The target is shikimate kinase from Pseudomonadota: MTAKNIIIVGITGVGKTTIGKVLSEKLDKQFIDLDKYIEVSCGVDIPTIFELEGEQGFRDRESLALKQVISQNDNYVLSLGGGCVIRAENRQIITRSNNLVLQLIADLKVIVERLVKSPNKRPLLANQDIQQKIENLFNERKEFYDAVSDLTVNTTNLKPAQVVSKVEQYL

The starting binder is a nanobody (VHH): EVQLVESGGGLVQAGESLRLSCAASGSIGFIYAMGWYRQPPGKQREGVAAIPYLGAANYAESVKGRFAISKANAKNTVYLQMNSLRPEDTAVYYCKVVTSDGDYWGQGTQVTVSS

Folding the sequences together gives this model.
């Protein structure tokens, strides 16, 4: 009705992909993961992009991918990488048009548990002190997540279906 | 469920052409890329050509200039035009579709190029 597209933001490990898939199925929207789009378009995984081009090179590709996906698609749930909100130009794109921006948050313990399964998929989290790194990343980015979000849902004690119900009620 | 329907394989003489097609149907998610792989007799499966949702097609060196990949997004269909075929192009050719729900493979179609 009011929002045709949903964009999901939040720190890495908070469950954006899981919630995004369930939400897209419930709302009959296509699910798009921006990080997956970048990897397929480049033919290599994100850690390799960081290795070859540095963080700046990745952020340039991320900004381009965001523009491409939003301009060429409609009726989607789009999951963004945790750092996509850092650039002001990306925040302007995210908050324009008919987008509902959903921020997911969760207790640090829950996020750490999820990331233990796949720590190597996130180059900025390759260090040993994952808990401190996640907390630092969130604190650095919190204002950007808050600035773009229309709805914030704490998923710590919620199953995916309950998160989806909260989003549906807001729509 | 996702279904991949491949067609266009067969037996041809060296120097001739074939066109493969692969149509994806069913409850398929967002398609990030479509492409073709092949498995020559007694060898491992290898990439032939791929085309991302947006962006340029890419090709294995052994087929550049002879093969052309294209797509029809409205039909969720990928094509492989194979020109100037050689006996070493003999293989089972597989369609691959990379989607939000996972990667899918076709059942394969035999291409045999006789000298």
């Amino acid at each position: 009705m009011t929002a045709k597209n949903i964009i999901i933001v939040g720190i890495t490990g908070v469950g954006k992909t899981t919630i995004g898939k369930v939400l897209s199925e419930k709302l009959d929207k296509q699910f798009i993961d921006l990080d997956k789009y970048i990897e397929v378009s480049c033919g290599v995984d994100i850690p390799t992009i960081f290795e070859l081009e540095g963080e700046q090179g990745f952020r340039d590709r991320e900004s381009l991918a965001l523009k491409q996906v939003i301009s060429q698609n409609d009726n989607y749930v789009l999951s963004l990488g945790g750092g996509c909100v850092i650039r002001a130009e990306n925040r302007q794109i995210i908050t324009r048009s008919n987008n509902l921006v959903l921020q997911l948050i969760a207790d640090l313990k829950v996020i750490v548990e999820r990331l233990v399964k796949s720590p190597n998929k996130r180059p900025l989290l390759a260090n040993q002190d994952i808990q401190q790194k996640i907390e630092n990343l969130f604190n650095e980015r919190k204002e950007f997540y808050d600035a773009v979000s229309d709805l914030t849902v704490n998923t710590t004690n919620l199953k995916p279906a309950q998160v989806v119900s909260k989003v549906e009620q807001y729509l | 469920e996702v279904q991949l329907v491949e067609s266009g394989g067969g037996l041809v003489q060296a120097g001739e052409s074939l066109r493969l097609s692969c149509a994806a149907s069913g409850s398929i998610g967002f398609i990030y890329a479509m492409g073709w792989y092949r498995q020559p007799p007694g060898k491992q499966r290898e990439g032939v050509a791929a085309i991302p949702y947006l962006g340029a097609a890419n090709y294995a060196e052994s087929v550049k200039g002879r093969f052309a990949i294209s797509k029809a997004n409205a039909k969720n269909t990928v094509y492989l035009q194979m020109n100037s075929l050689r006996p070493e192009d003999t293989a089972v050719y597989y369609c691959k579709v990379v989607t939000s729900d996972g990667d899918y493979w076709g059942q394969g179609t035999q291409v045999t190029v006789s000298s």

The site combines a target strand (Gln30, Phe31, Ile32, Asp33) with the helix that follows it (Lys36, Tyr37, Val40, Ser41). Helical residues Thr17, Lys21, Leu64 and Gln68 border this patch, along with Asn73 in a loop. Numbering is sequential along each chain and follows no antibody scheme.

All structures and binding changes here are computed by a model, and none is measured. Each variant is built from and compared with the template, the best design so far. Edits are always in the binder.

## Variant 1: Phe30Val

Phe30 in CDR1 rests against target Ile32 and Tyr37. Changing it to valine is predicted to impair binding severely. The model finds no reliable bound arrangement, perhaps because a short, branched side chain cannot cover the hydrophobic surface that the ring reaches.

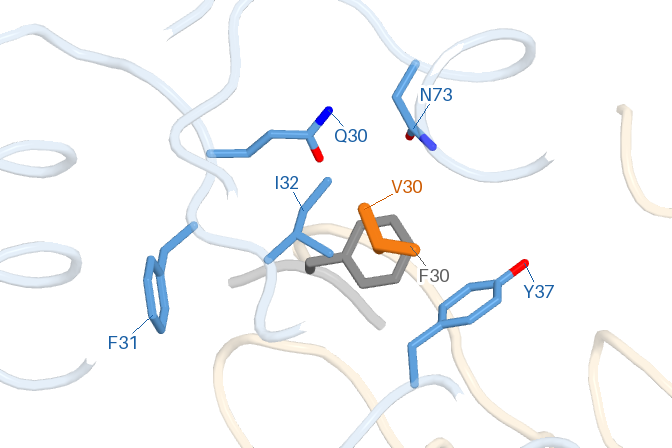
Phe30Val, with the old side chain gray, the new one orange, and target Gln30, Phe31, Ile32, Tyr37 and Asn73 blue. Throughout, dashed lines are the polar contacts of just the one model drawn; the text counts only contacts that most of the models share.

## Variant 2: Ser100Trp

In CDR3, Ser100 touches target Phe31 and hydrogen-bonds to its backbone. Tryptophan here is predicted to improve binding, and the edit enters the template.

The hydrogen bond goes, but the indole lies against target Thr17, Lys21, Phe31, Asp33 and Lys36, while binder Asp101 gains a salt bridge to Lys21. A broad ring probably suits the aromatic and lysine hydrocarbon surfaces here, and the new charge pair may add to the gain.

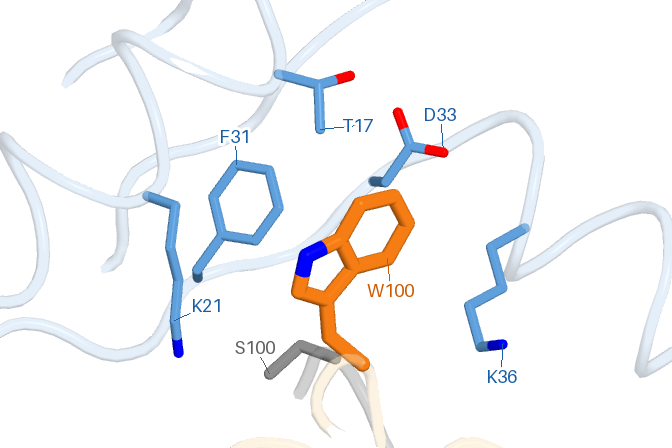
Ser100Trp among target Thr17, Lys21, Phe31, Asp33 and Lys36.

## Variant 3: Phe30Ala, Pro52Leu, Leu54Ser

In the template, Phe30 contacts target Gln30, Ile32 and Tyr37. In CDR2, Pro52 meets target Ser41, and Leu54 meets Gln68 and Gln72. Together the edits are predicted to impair binding greatly, leaving no dependable complex. Lost hydrophobic surface at 30 and 54 is a plausible cause, though the effects cannot be separated.

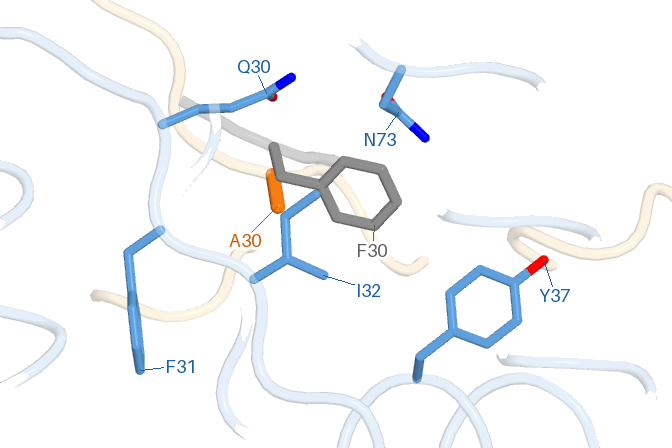
Phe30Ala overlaid on the template's pose, near target Gln30, Ile32 and Tyr37.

## Variant 4: Tyr32Asn, Ala33Phe, Thr99Gln

Tyr32 in CDR1 hydrogen-bonds to the backbone of target Asp33 and lies against Lys36, Tyr37 and Val40. Binder Ala33 and Thr99 only graze target Val40 and Lys36, respectively. This combination is predicted to impair binding sharply, and the binder's placement becomes uncertain. Removing the tyrosine ring or crowding its surroundings could each contribute.

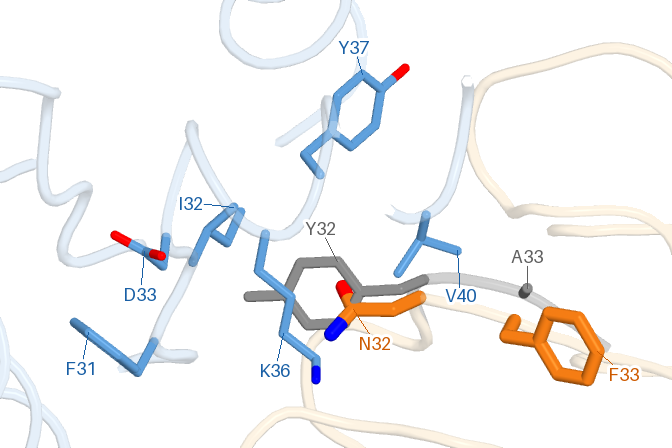
Tyr32Asn and Ala33Phe overlaid on the template's pose, beside target Asp33, Lys36, Tyr37 and Val40.

## Variant 5: Gly29Pro

Gly29 in CDR1 has no consistent contact with the target. Proline in its place is predicted to impair binding. It makes no lasting contact either, so the contacts offer no explanation, although proline may restrict the loop next to Phe30.

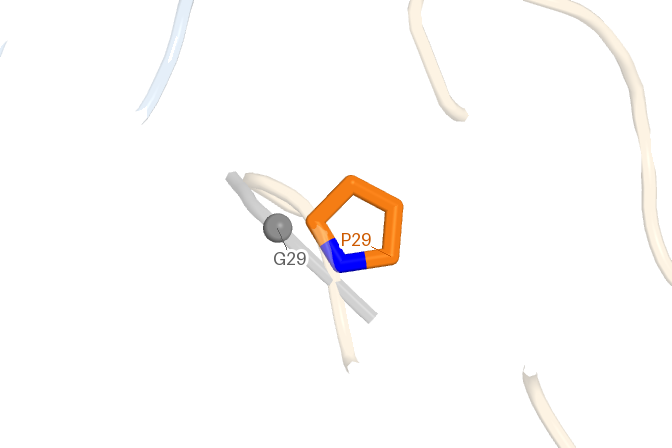
Gly29Pro, with no target residue close enough to draw.

## Variant 6: Phe30Trp, Leu54Tyr, Val98Asp

Phe30 sits on target Gln30, Ile32 and Tyr37, and Leu54 on Gln68 and Gln72, while Val98 in CDR3 skims target Lys36 and Val40. The edits are predicted to impair binding heavily. No credible complex emerges. The larger rings may fit poorly, or a partly buried charge at 98 may be costly.

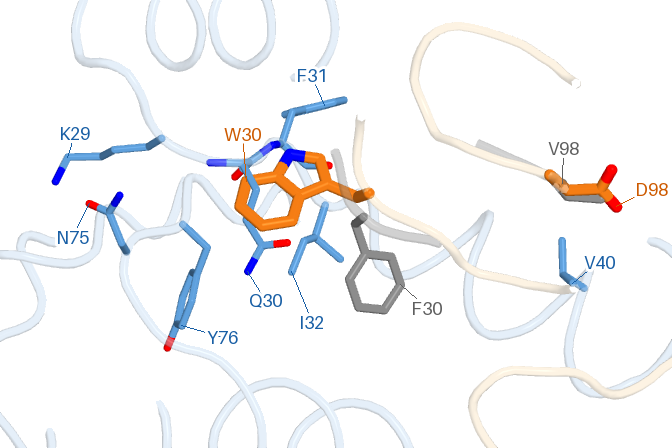
Phe30Trp and Val98Asp overlaid on the template's pose, with target Gln30, Phe31, Ile32 and Val40.

## Variant 7: Phe30Leu, Ala33Val, Trp100Tyr

Phe30 covers the patch around target Ile32, Ala33 brushes target Val40, and Trp100 reaches from target Thr17 and Lys21 across the strand to Lys36. Replacing all three is predicted to impair binding strongly, with no trustworthy placement of the binder. The edits broadly preserve hydrophobic character, which suggests that shape matters at one or more of these positions.

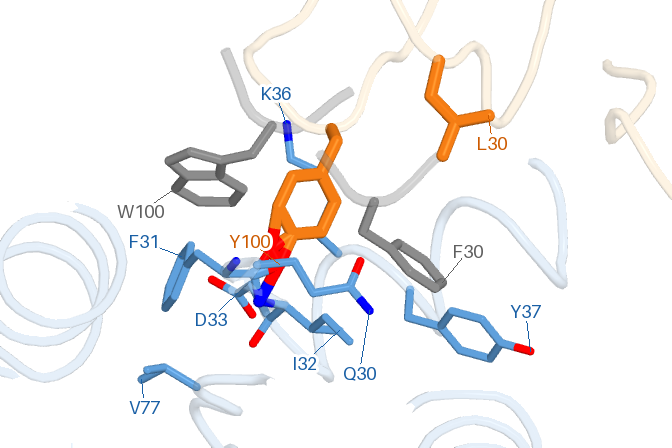
Trp100Tyr and Phe30Leu near target Phe31, Ile32, Asp33, Lys36 and Tyr37.

## Variant 8: Tyr32Arg

Tyr32 links the backbone of target Asp33 with Lys36, Tyr37 and Val40 on the helix. Arginine is predicted to impair binding drastically, and the model cannot settle on a complex. A flexible cation probably replaces the flat ring poorly, particularly beside positively charged Lys36.

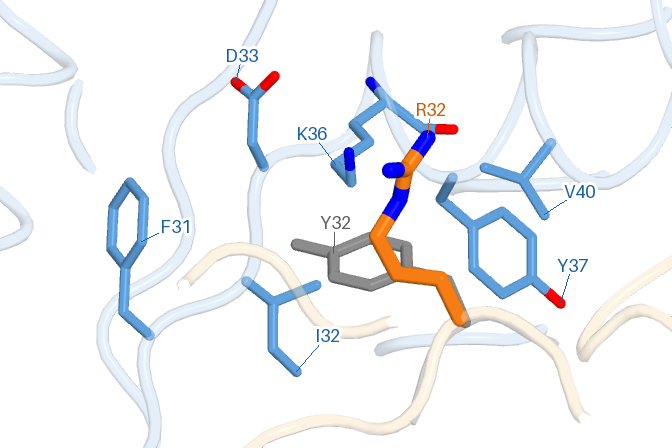
Tyr32Arg overlaid on the template's pose, facing target Asp33, Lys36, Tyr37 and Val40.

## Variant 9: Ala33Gly

Ala33 in CDR1 makes only glancing contact with target Val40. Removing its methyl group is predicted to improve binding, so Gly33 joins Trp100 in the template. The contact remains marginal and does not explain the gain. Extra backbone freedom might help neighbouring Tyr32 settle.

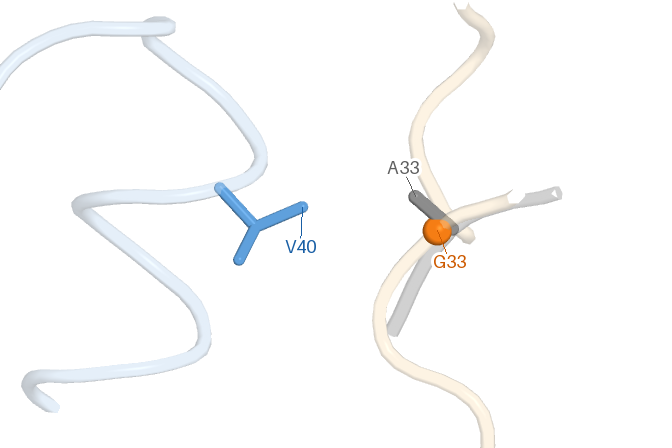
Ala33Gly beside target Val40.

## Variant 10: Tyr53Asp

Tyr53 in CDR2 leans on target Tyr37 and Gln72 and hydrogen-bonds to Asn73. Aspartate is predicted to impair binding markedly.

Asp53 touches and hydrogen-bonds to Tyr37, and binder Pro52 gains contact with target Val40, but position 53 no longer reaches Gln72 or Asn73. In this template, the new contacts apparently fail to make up for those losses.

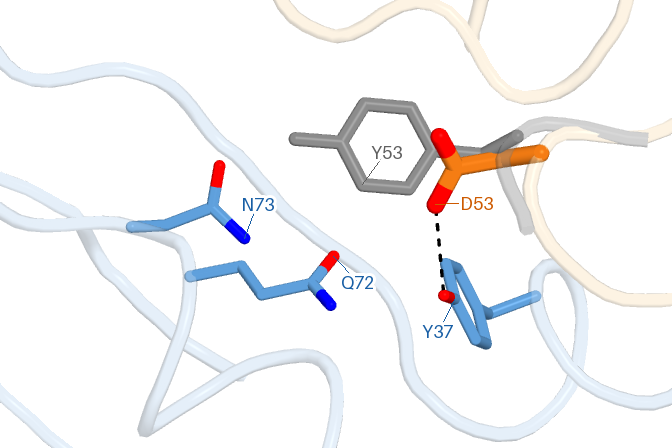
Tyr53Asp with target Tyr37, Gln72 and Asn73.

## Variant 11: Thr99Ser

Thr99 in CDR3 just reaches target Lys36. Trimming it to serine is predicted to impair binding. The faint contact persists, so the cause is unclear, though threonine's branching may help shape the loop that carries Trp100.

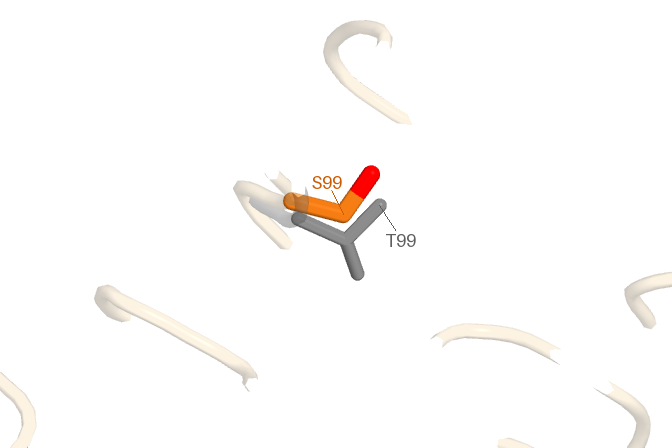
Thr99Ser, with no target residue near enough to be shown.

## Variant 12: Tyr53Lys

Lysine replaces the tyrosine that contacts target Tyr37, Gln72 and Asn73. The edit is predicted to impair binding by a wide margin. Lys53 keeps only Tyr37, which binder Leu54 now touches too. Loss of the ring and its hydrogen bond is the likely cost.

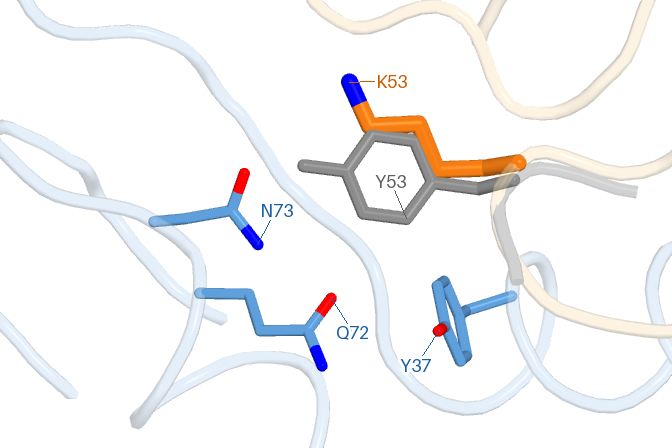
Tyr53Lys beside target Tyr37, Gln72 and Asn73.

## Variant 13: Tyr53His

The same tyrosine, set against target Tyr37, Gln72 and Asn73, becomes histidine. This is predicted to impair binding, though less than aspartate or lysine does. His53 contacts only Tyr37. Its smaller ring may preserve some aromatic packing while falling short of Asn73.

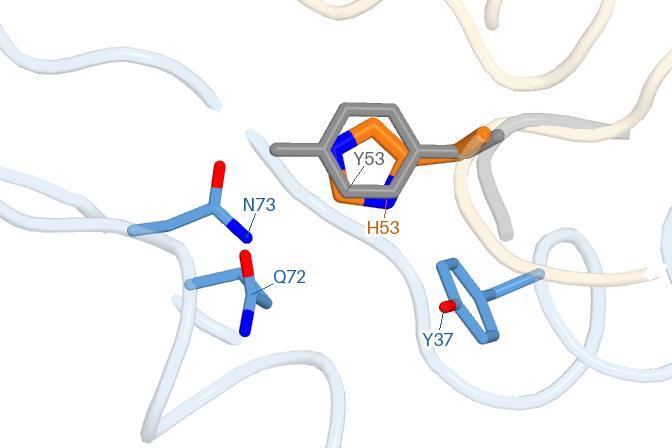
Tyr53His near target Tyr37, Gln72 and Asn73.

## Variant 14: Phe30Tyr, Gly33Ala, Trp100Ser

Phe30, on target Ile32 and Tyr37, gains a hydroxyl. Gly33, near target Val40, and Trp100, on the patch around target Phe31, revert to their starting residues. The set is predicted to impair binding severely.

Tyr30 retains only Ile32, Ala33 still grazes Val40, and Ser100 scarcely reaches Lys21 and Phe31. The Asp101 salt bridge disappears, and binder Tyr53 loses Tyr37 and Asn73, while Leu54 picks up Tyr37. Undoing two favorable edits probably contributes, leaving the hydroxyl's own effect unknown.

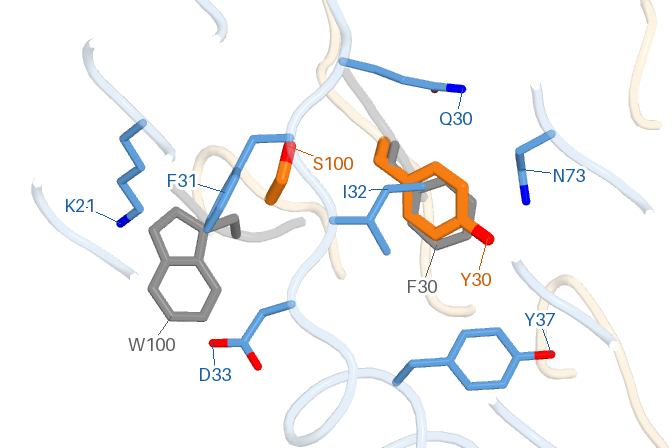
Phe30Tyr and Trp100Ser with target Lys21, Phe31, Ile32 and Tyr37.

## Variant 15: Tyr53Asp, Leu54Phe, Asn58Thr

All three edits lie in CDR2. Tyr53 contacts target Tyr37, Gln72 and Asn73, Leu54 touches target Gln68, and Asn58 has no regular partner. The combination is predicted to improve binding and becomes the template.

As in variant 10, Asp53 hydrogen-bonds to Tyr37 and binder Pro52 gains target Val40. Phe54 lies against target Tyr37, Leu64 and Gln68 and forms a backbone hydrogen bond with Ser41, while Thr58 makes no consistent contact. Since Tyr53Asp alone is strongly unfavorable, its companions account for the reversal. Phe54 plausibly restores aromatic packing on Tyr37, but no variant separates it from Thr58.

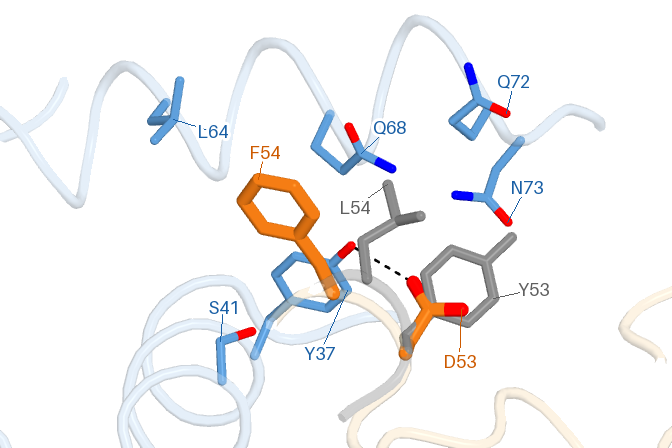
Leu54Phe and Tyr53Asp among target Tyr37, Ser41, Leu64, Gln68, Gln72 and Asn73.

## Variant 16: Tyr32His

Tyr32 still bonds to the backbone of target Asp33 and rests on Lys36, Tyr37 and Val40. Histidine is predicted to impair binding greatly, and no convincing complex remains. Its shorter ring probably cannot reach the strand while also covering the helix.

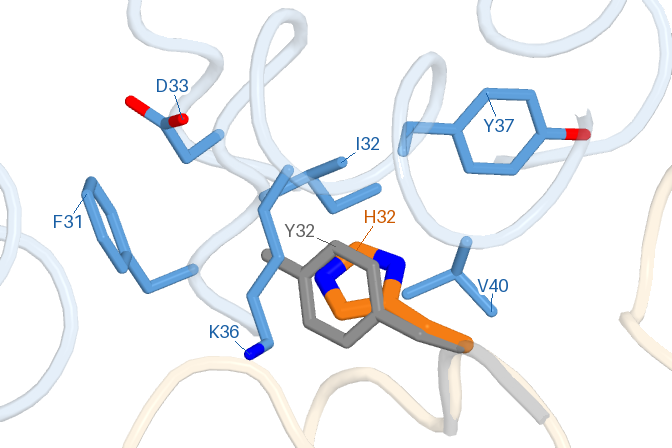
Tyr32His overlaid on the template's pose, near target Asp33, Lys36, Tyr37 and Val40.

## The resulting design

The best design is variant 15, which carries Ala33Gly, Tyr53Asp, Leu54Phe, Asn58Thr and Ser100Trp: EVQLVESGGGLVQAGESLRLSCAASGSIGFIYGMGWYRQPPGKQREGVAAIPDFGAATYAESVKGRFAISKANAKNTVYLQMNSLRPEDTAVYYCKVVTWDGDYWGQGTQVTVSS

Together these edits are predicted to improve binding greatly over the start, and the interface is modelled with confidence.

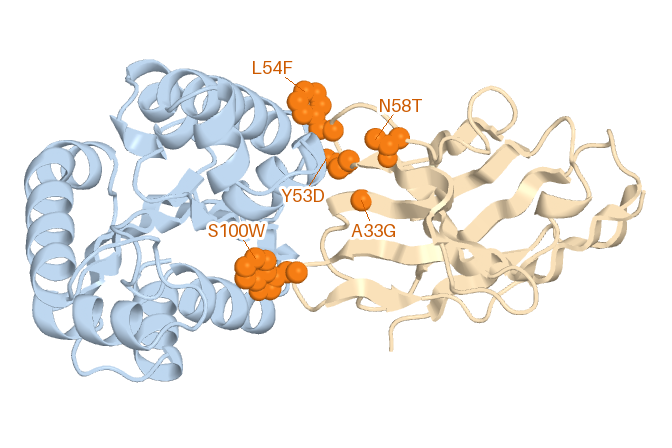
The final complex, with the target pale blue, the binder pale orange and side chains that differ from the start as orange spheres.

## What the target wants

The predictions favor aromatic side chains from all three binder loops. Phe30 covers target Gln30, Ile32 and Tyr37, while Tyr32 joins the Asp33 backbone to the helix. Trp100 supplies a broad ring between target Lys21 and Lys36, with acidic Asp101 pairing with Lys21.

In CDR2, Pro52 meets target Val40 and Ser41, and a large ring against Tyr37 appears to be preferred. With leucine at 54, tyrosine is the best residue tried at 53. Aspartate there fares well only alongside Phe54 and Thr58, so an edit that fails alone can still belong to a better combination.

At the margins, the predictions favor Gly29 over proline, Gly33 over alanine and Thr99 over serine. They argue most strongly against disturbing CDR1's rings. Valine at 30 and arginine or histidine at 32 are each very costly alone, and the other replacements at these positions, tried only with further edits, all occur in variants predicted to bind far more weakly.